# A helical minibinder against a PadR-family domain

The binder covered a largely hydrophobic, helical surface on the N-terminal domain of a PadR-family transcription regulator from a Bacillota bacterium. Aromatic and aliphatic side chains lined this surface, with a cluster of charges at one edge.

Target sequence: MACLQDSYLKQFKKGILEIVVLKLLEGREQYGYELISALNEKSRFLEVREGTLYPLLYRLEDEKLIDTRWQQAPVRGVPKKYYAITPKGKQVLGEVSKTWFAFSAEVGAILKGDGEQT

Starting binder, 66 residues: SEIEKKIAMLKRQIKGLKRLKKALKKEKAREDSSLQRRFLKSQIQFVKALIQMLIAELAEAEAAAQ

Co-folded model of the target and the binder:
């Protein structure tokens, strides 16, 4: 049972993480390290590392939901990548958020048994 | 009896989750967005896991009722 709980928790985290990343970028464009910090600060549940985040960012960029940007005029060292949500990304985020709230409400109602019909 | 009420409750919860799973699969089939499809897939897998857990709990409750 422990491995079963771990398995579906990880699947649930995968489904949520992309949405939370888009939400953070809706607020402001960010470096990857800022996203990791923000994700881990907002929730112990997500526990995000670079190995998880960067493949996700590549996928979102490939799907045109986010863009990469480069730091202008770096003081020292190599320019760093920023990530920014696109208009398509904002639209999709809105649709997925509605699905999340509907899903959460239905699961809760079923598990509580309130007003359940046969 | 209390065990019979628990059995009835578990059966209702399982039935409700199976209906939800079917609705989620239907919604996923109509969805064009890759992110939305991945999200629906994640929800379907979560509901499947809940059903499995409740079926096991139901089996325990039915055994205890004998």
């Amino acid at each position: 049972m422990a491995c079963l709980q771990d398995s579906y928790l990880k699947q649930f985290k995968k489904g949520i993480l992309e949405i939370v990343v888009l939400k953070l970028l809706e607020g402001r464009e960010q470096y990857g390290y800022e996203l990791i910090s923000a994700l881990n600060e907002k929730s112990r549940f997500l526990e995000v590392r670079e190995g998880t985040l960067y493949p996700l960012l590549y996928r979102l960029e490939d799907e045109k939901l986010i863009d990469t940007r480069w730091q202008q005029a770096p003081v020292r060292g190599v320019p760093k990548k920023y990530y920014a949500i696109t208009p398509k990304g904002k639209q999709v985020l809105g649709e997925v958020s509605k699905t999340w709230f509907a899903f959460s409400a239905e699961v809760g109602a079923i598990l509580k048994g309130d007003g359940e019909q046969t | 009896s209390e065990i019979e009420k628990k059995i009835a409750m578990l059966k209702r919860q399982i039935k409700g989750l199976k209906r939800l799973k079917k609705a989620l699969k239907k919604e996923k089939a109509r969805e064009d967005s890759s992110l939305q499809r991945r999200f629906l897939k994640s929800q379907i897998q979560f509901v499947k896991a809940l059903i499995q857990m409740l079926i096991a709990e139901l089996a325990e409750a039915e055994a205890a009722a004998q």

The binder's first helix lay against the target's Phe103, Glu106, Ile110 and Leu111. Its second ran from the target's Glu18 and Glu63, past Trp100 and Phe12, to Tyr8. All structures and outcomes here are predictions from models, and none has been checked by experiment. Each variant was built on and compared with the reference, the best design up to that point.

## The face of the second helix

The first variant, with glutamate in place of Arg19, asparagine in place of Gln36 and proline in place of Ser42, was predicted to bind much more weakly. Asn36 hydrogen-bonded to the target's Glu95, giving up Val96 and Thr99, while Glu19 made no steady contact. Pro42 rested on the target's Gly15 but lost serine's hydrogen bond to the Gln11 backbone, and proline may also have strained the helix.

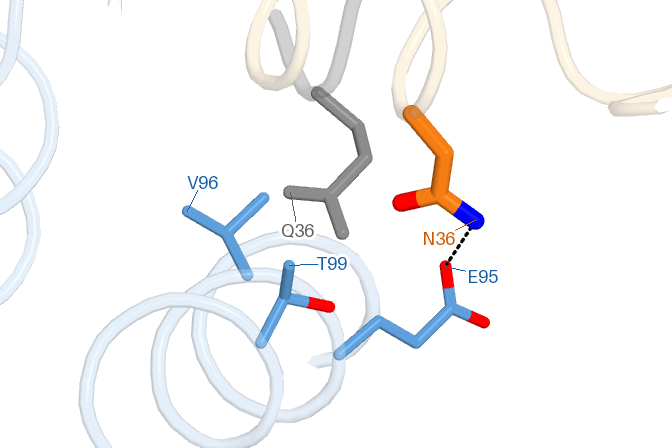
Asparagine in place of Gln36 near the target's Glu95, Val96 and Thr99, with the old side chain gray, the new one orange and target residues blue. Here and below, any dashes link polar atoms that lie close in one sampled model; the text counts only contacts that most of the models share.

With glutamine in place of Arg38, valine in place of Gln43 and histidine in place of Gln45, predicted affinity decreased. Arg38 had formed salt bridges with the target's Glu18 and Glu63, despite lying near its Arg59; glutamine managed only a hydrogen bond to Glu63. The other two positions kept their partners, making the lost charge pairing the likeliest cause.

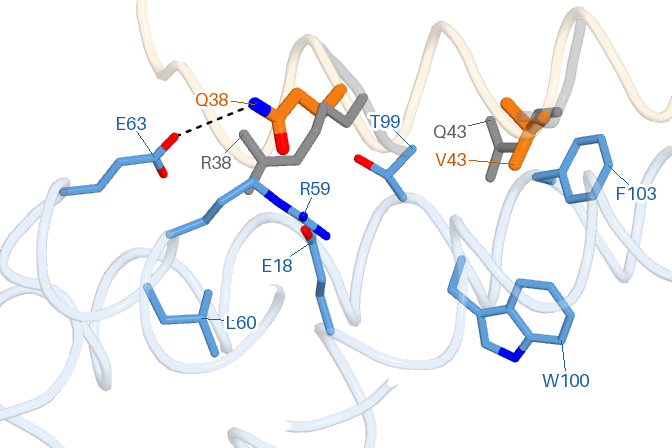
Glutamine in place of Arg38 and valine in place of Gln43, with the target's Glu18, Arg59, Glu63 and Phe103.

Tyrosine in place of Gln45, on its own, outperformed the starting design in silico. Glutamine had packed on the target's Gln11, and the ring reached Tyr8 as well, probably burying more surface. Binder residues 35, 38 and 39 also picked up contacts. This variant became the reference.

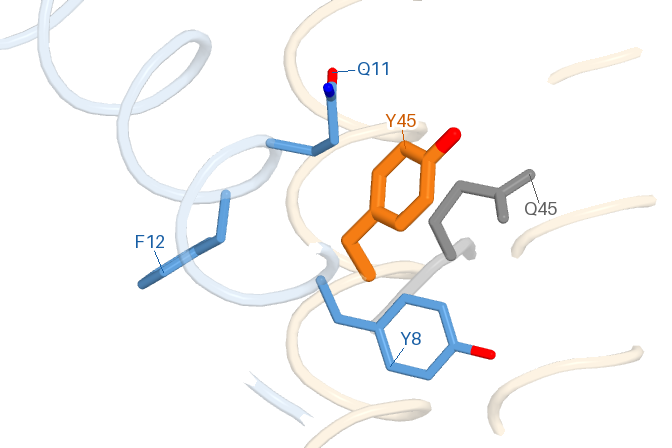
Tyrosine in place of Gln45, beside the target's Tyr8, Gln11 and Phe12.

Alanine in place of Leu17, asparagine in place of Arg38 and methionine in place of Gln52 lowered predicted affinity. Met52 added the target's Met1 and Leu4 to its partners, but Ala17 only grazed the target's Ile110, and Asn38 lost both salt bridges. Those losses apparently outweighed the extra packing.

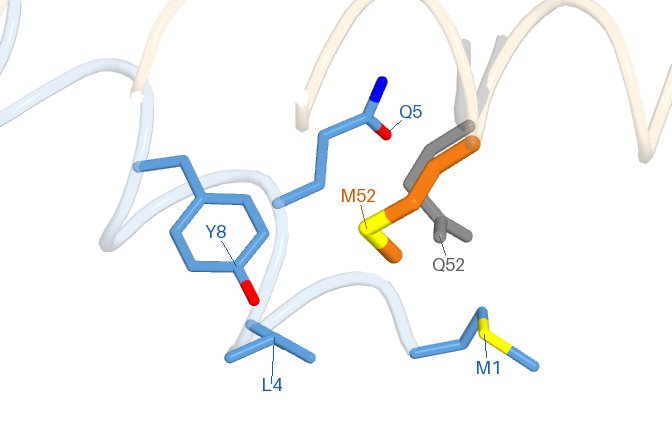
Methionine in place of Gln52, among the target's Met1, Leu4, Gln5 and Tyr8.

A variant carrying glutamate in place of Met9, methionine in place of Gln36 and leucine in place of Phe46 was predicted to bind more tightly. Met36 traded a hydrogen bond for packing across the target's Glu95, Val96 and Thr99, a plausible fit for a flexible, nonpolar chain. Leu46 retained the target's Phe12 and Phe103, and Glu9 brushed its Lys112 and Gly113. No one mutation could be credited, and all three were carried forward.

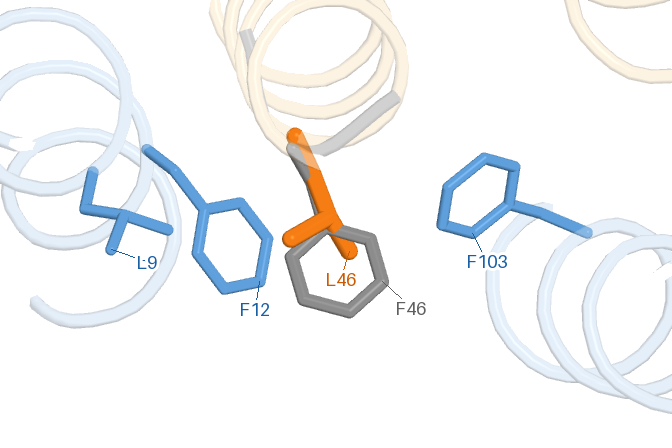
Leucine in place of Phe46, with the target's Leu9, Phe12 and Phe103.

Predicted affinity increased with leucine in place of Phe39, alanine in place of Ser42 and aspartate in place of Gln43. Leu39 kept the ring's partners, the target's Ile19, Val96, Thr99 and Trp100, and Asp43 stayed on its Phe103. Ala42 touched the target's Gly15 as well as Phe12. Alanine favors helices and could suit this close approach, though such modest contact changes did not fully explain the gain. The three mutations joined the reference.

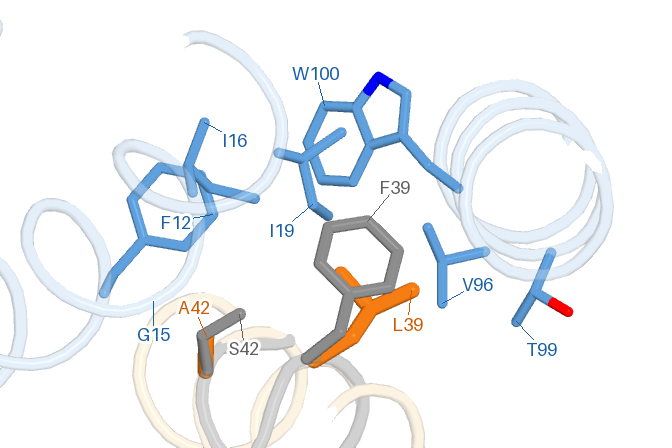
Leucine in place of Phe39 and alanine in place of Ser42, near the target's Phe12, Gly15, Ile19, Val96 and Trp100.

## The first helix and the central pocket

Asparagine in place of Leu17, tyrosine in place of Arg38 and lysine in place of Ala49 underperformed severely in silico. The complex could not be modelled with confidence, so the new contacts were unknown. The mutations had removed a hydrophobic partner for the target's Ile110, the arginine behind the salt bridges, and a small side chain against the target's Tyr8 and Leu9.

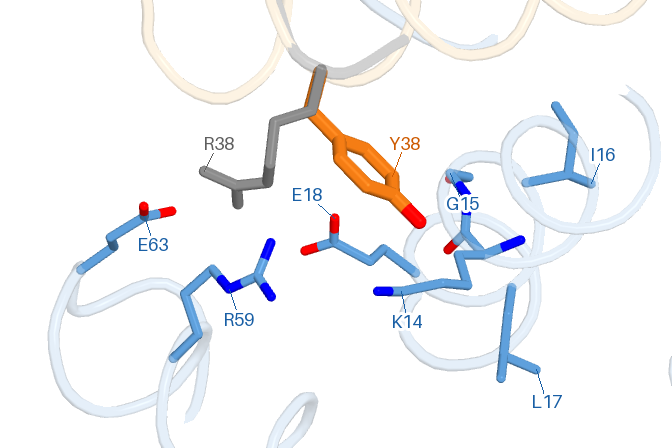
Tyrosine in place of Arg38, with the variant laid onto the reference pose near the target's Glu18, Arg59 and Glu63.

Valine in place of Leu39, aspartate in place of Ala42 and threonine in place of Tyr45 brought a steep decrease in predicted affinity. Of leucine's four target partners, Val39 reached only Ile19. Asp42 merely skimmed the target's Lys14 and Gly15, and Thr45 lost its Tyr8 and Phe12, hardly touching Gln11. Packing had thinned at all three positions.

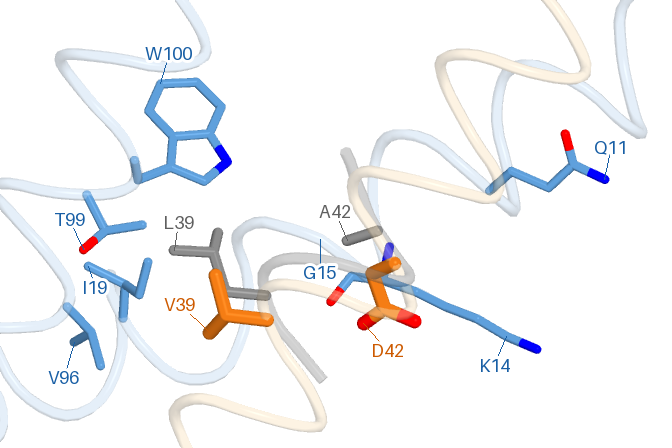
Valine in place of Leu39 and aspartate in place of Ala42, with the target's Lys14, Gly15, Ile19, Val96 and Trp100.

The variant with only tyrosine in place of Leu17 was predicted to bind far more weakly. The binder shifted, Tyr17 found no lasting partner, and the binder's Gln13 lost its packing on the target's Ile110 and Leu111 and its hydrogen bond to the Leu111 backbone. The ring probably could not fit where leucine had met Ile110.

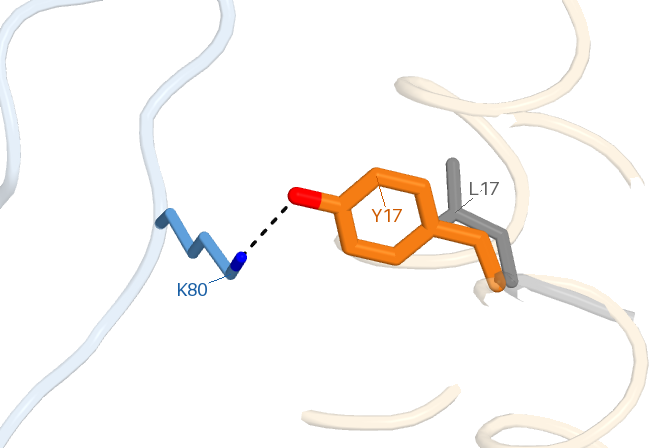
Tyrosine in place of Leu17, with the old binder laid onto the new pose and the target's Lys80 drawn.

Predicted affinity fell sharply with threonine in place of Leu20, isoleucine in place of Leu46 and tyrosine in place of Lys48. Leu20 had spanned the target's Phe103, Glu106 and Ile110; threonine hydrogen-bonded to Glu106 but abandoned both hydrophobic partners, probably a poor exchange. Ile46 kept leucine's contacts, while Tyr48 and the binder's Tyr45 both came away from the target's Tyr8.

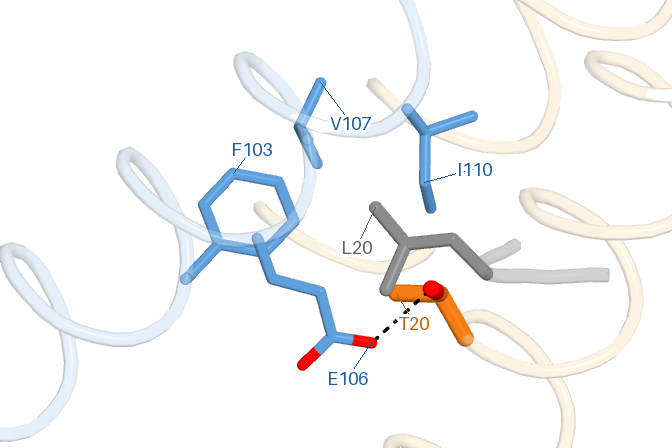
Threonine in place of Leu20, facing the target's Phe103, Glu106, Val107 and Ile110.

Isoleucine in place of Asp43 underperformed in silico. It added the target's Trp100 to the existing Phe103 contact, but the binder's Leu39 lost Trp100 and its Leu24 lost Phe103. The branched side chain may have displaced its neighbors, so added hydrophobicity did not pay even beside two aromatic rings.

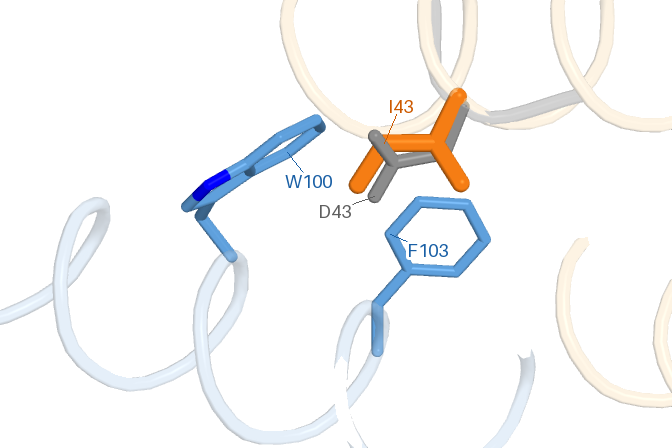
Isoleucine in place of Asp43, against the target's Trp100 and Phe103.

Combining aspartate in place of Leu17, tyrosine in place of Met36 and leucine in place of Gln52 gave much weaker predicted binding. No reliable binding geometry emerged. A charge against the target's Ile110 was a reasonable suspect, although the other mutations may have disturbed packing near its Val96 and Gln5.

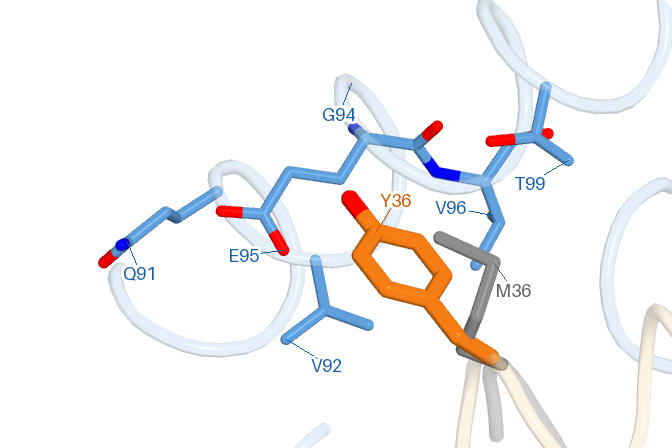
Tyrosine in place of Met36, with the variant laid onto the reference pose near the target's Glu95, Val96 and Thr99.

## Along the second helix and its neighbors

Alanine in place of Leu20, valine in place of Ala49 and isoleucine in place of Leu50 decreased predicted affinity. Val49 kept the target's Tyr8 and Leu9, and Ile50 gained its Leu111. Ala20, however, was too short for the target's Phe103 and Ile110 and scarcely reached Glu106, which plausibly accounted for the decline.

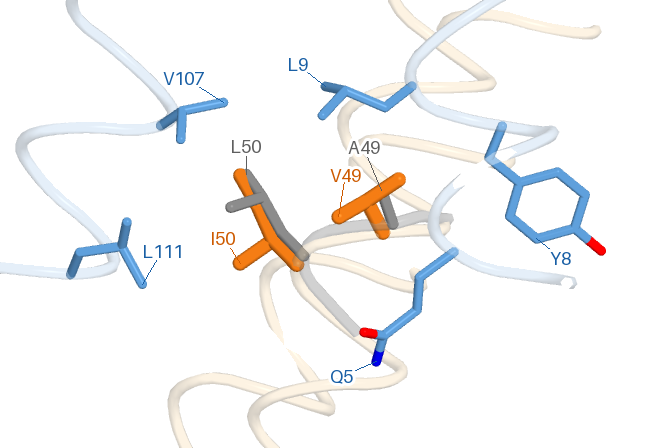
Valine in place of Ala49 and isoleucine in place of Leu50, with the target's Tyr8, Leu9, Val107 and Leu111.

Threonine in place of Met53 left predicted affinity essentially unchanged. Packing on the target's Gln5 gave way to a hydrogen bond with the same residue, suggesting that this peripheral site accepted either chemistry. The reference kept methionine.

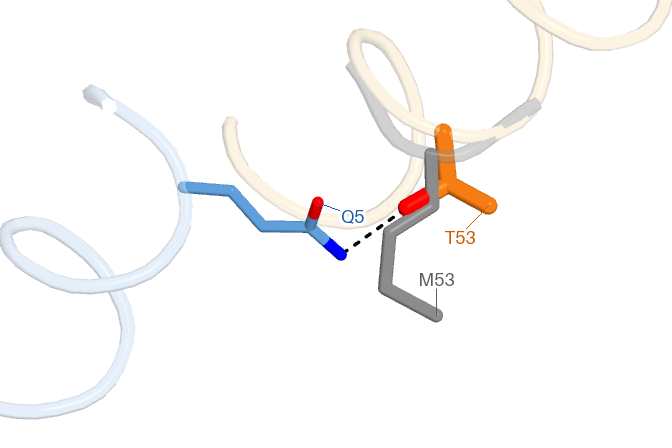
Threonine in place of Met53, next to the target's Gln5.

With tryptophan in place of Leu46, methionine in place of Val47 and tyrosine in place of Lys48, the binder was predicted to bind more weakly. Trp46 added the target's Trp100 and Val107, Met47 also reached Val107, and Tyr48 stayed on the target's Tyr8, although the binder's Ala49 lost it. The richer contacts did not explain the outcome; crowding was one possibility.

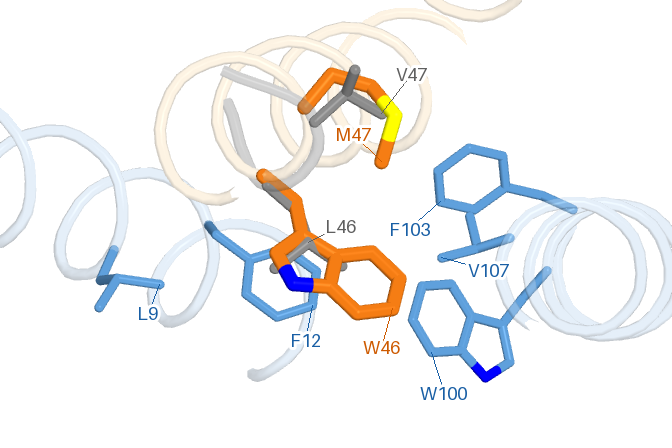
Tryptophan in place of Leu46 and methionine in place of Val47, among the target's Phe12, Trp100, Phe103 and Val107.

Tryptophan in place of Leu17, histidine in place of Arg38 and valine in place of Lys48 underperformed by a wide margin in silico. The binder's placement was too uncertain to read contacts from. Tryptophan may have been too bulky beside the target's Ile110, and histidine, shorter and mostly neutral, was an unlikely substitute for arginine's salt bridges.

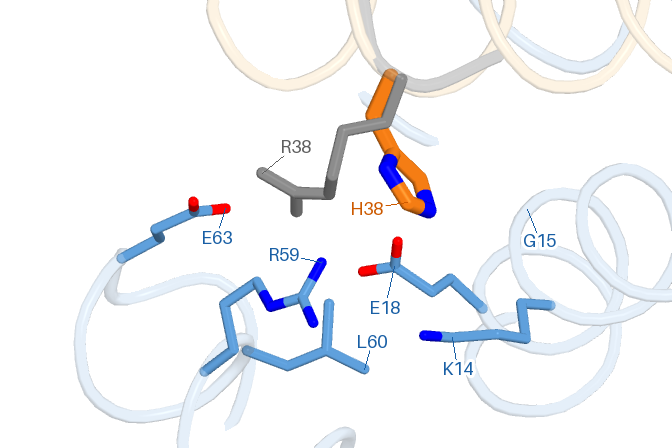
Histidine in place of Arg38, with the variant laid onto the reference pose near the target's Glu18, Arg59 and Glu63.

A large drop in predicted affinity followed phenylalanine in place of Leu39, glutamine in place of Leu40 and valine in place of Lys48. The restored Phe39 kept leucine's partners and added the target's Ile16, Gln40 lost a faint contact with its Thr99, and Val48 remained on its Tyr8. The binder's Met36 and Ala49 lost Thr99 and Tyr8, respectively, but these small changes hardly explained so large an effect.

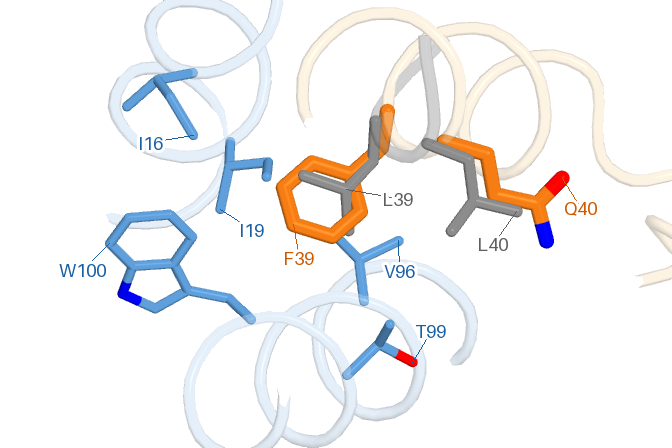
Phenylalanine in place of Leu39 and glutamine in place of Leu40, with the target's Ile16, Ile19, Val96, Thr99 and Trp100.

Methionine in place of Leu20, asparagine in place of Arg38 and leucine in place of Ala42 yielded a variant predicted to bind far more weakly. Met20 exchanged the target's Ile110 for Val107, and Asn38 formed no salt bridges. Leu42 added the target's Gln11 and Ile16, but binder residues 45 and 46 both lost its Phe12, as though the larger side chain had wedged them away.

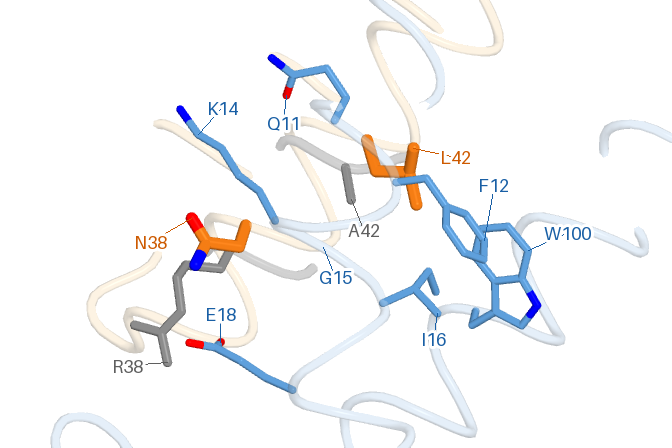
Leucine in place of Ala42 and asparagine in place of Arg38, near the target's Gln11, Phe12, Gly15, Ile16 and Glu18.

## What the surface asks of a binder

The best design overall was the sixth variant, carrying Glu9, Met36, Leu39, Ala42, Asp43, Tyr45 and Leu46. Its interface was modelled confidently, and it was predicted to bind much more tightly than the starting binder.

Final sequence: SEIEKKIAELKRQIKGLKRLKKALKKEKAREDSSLMRRLLKADIYLVKALIQMLIAELAEAEAAAQ

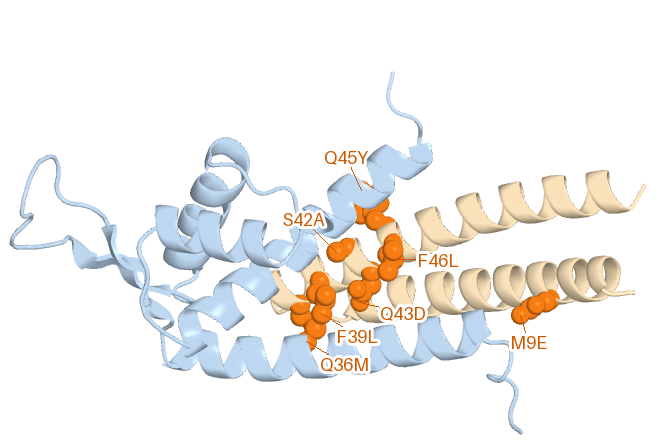
The final complex, with the target pale blue, the binder pale orange and side chains that differ from the start as orange spheres.

On the first helix, the predictions favored leucine at 17 and 20, against the target's Ile110 and Phe103, with Gln13 hydrogen-bonded to the target's Leu111 backbone. Every variant that replaced either leucine underperformed, though only tyrosine at 17 was tested alone.

On the second helix, they favored arginine at 38 for the target's Glu18 and Glu63, and medium-sized nonpolar side chains at 36, 39 and 46 for the patch spanning its Val96, Trp100, Phe12 and Phe103. Position 42 appeared to need a small residue against the target's Gly15. These preferences came from combined mutations and were less certain than the isolated gain from tyrosine at 45, beside the target's Tyr8.

The predictions argued against an aromatic ring at 17, isoleucine at 43, short side chains at 20 and 39, loss of the charge at 38, and proline, charge or bulk at 42. Extra contacts were not enough on their own, particularly when neighboring residues lost theirs.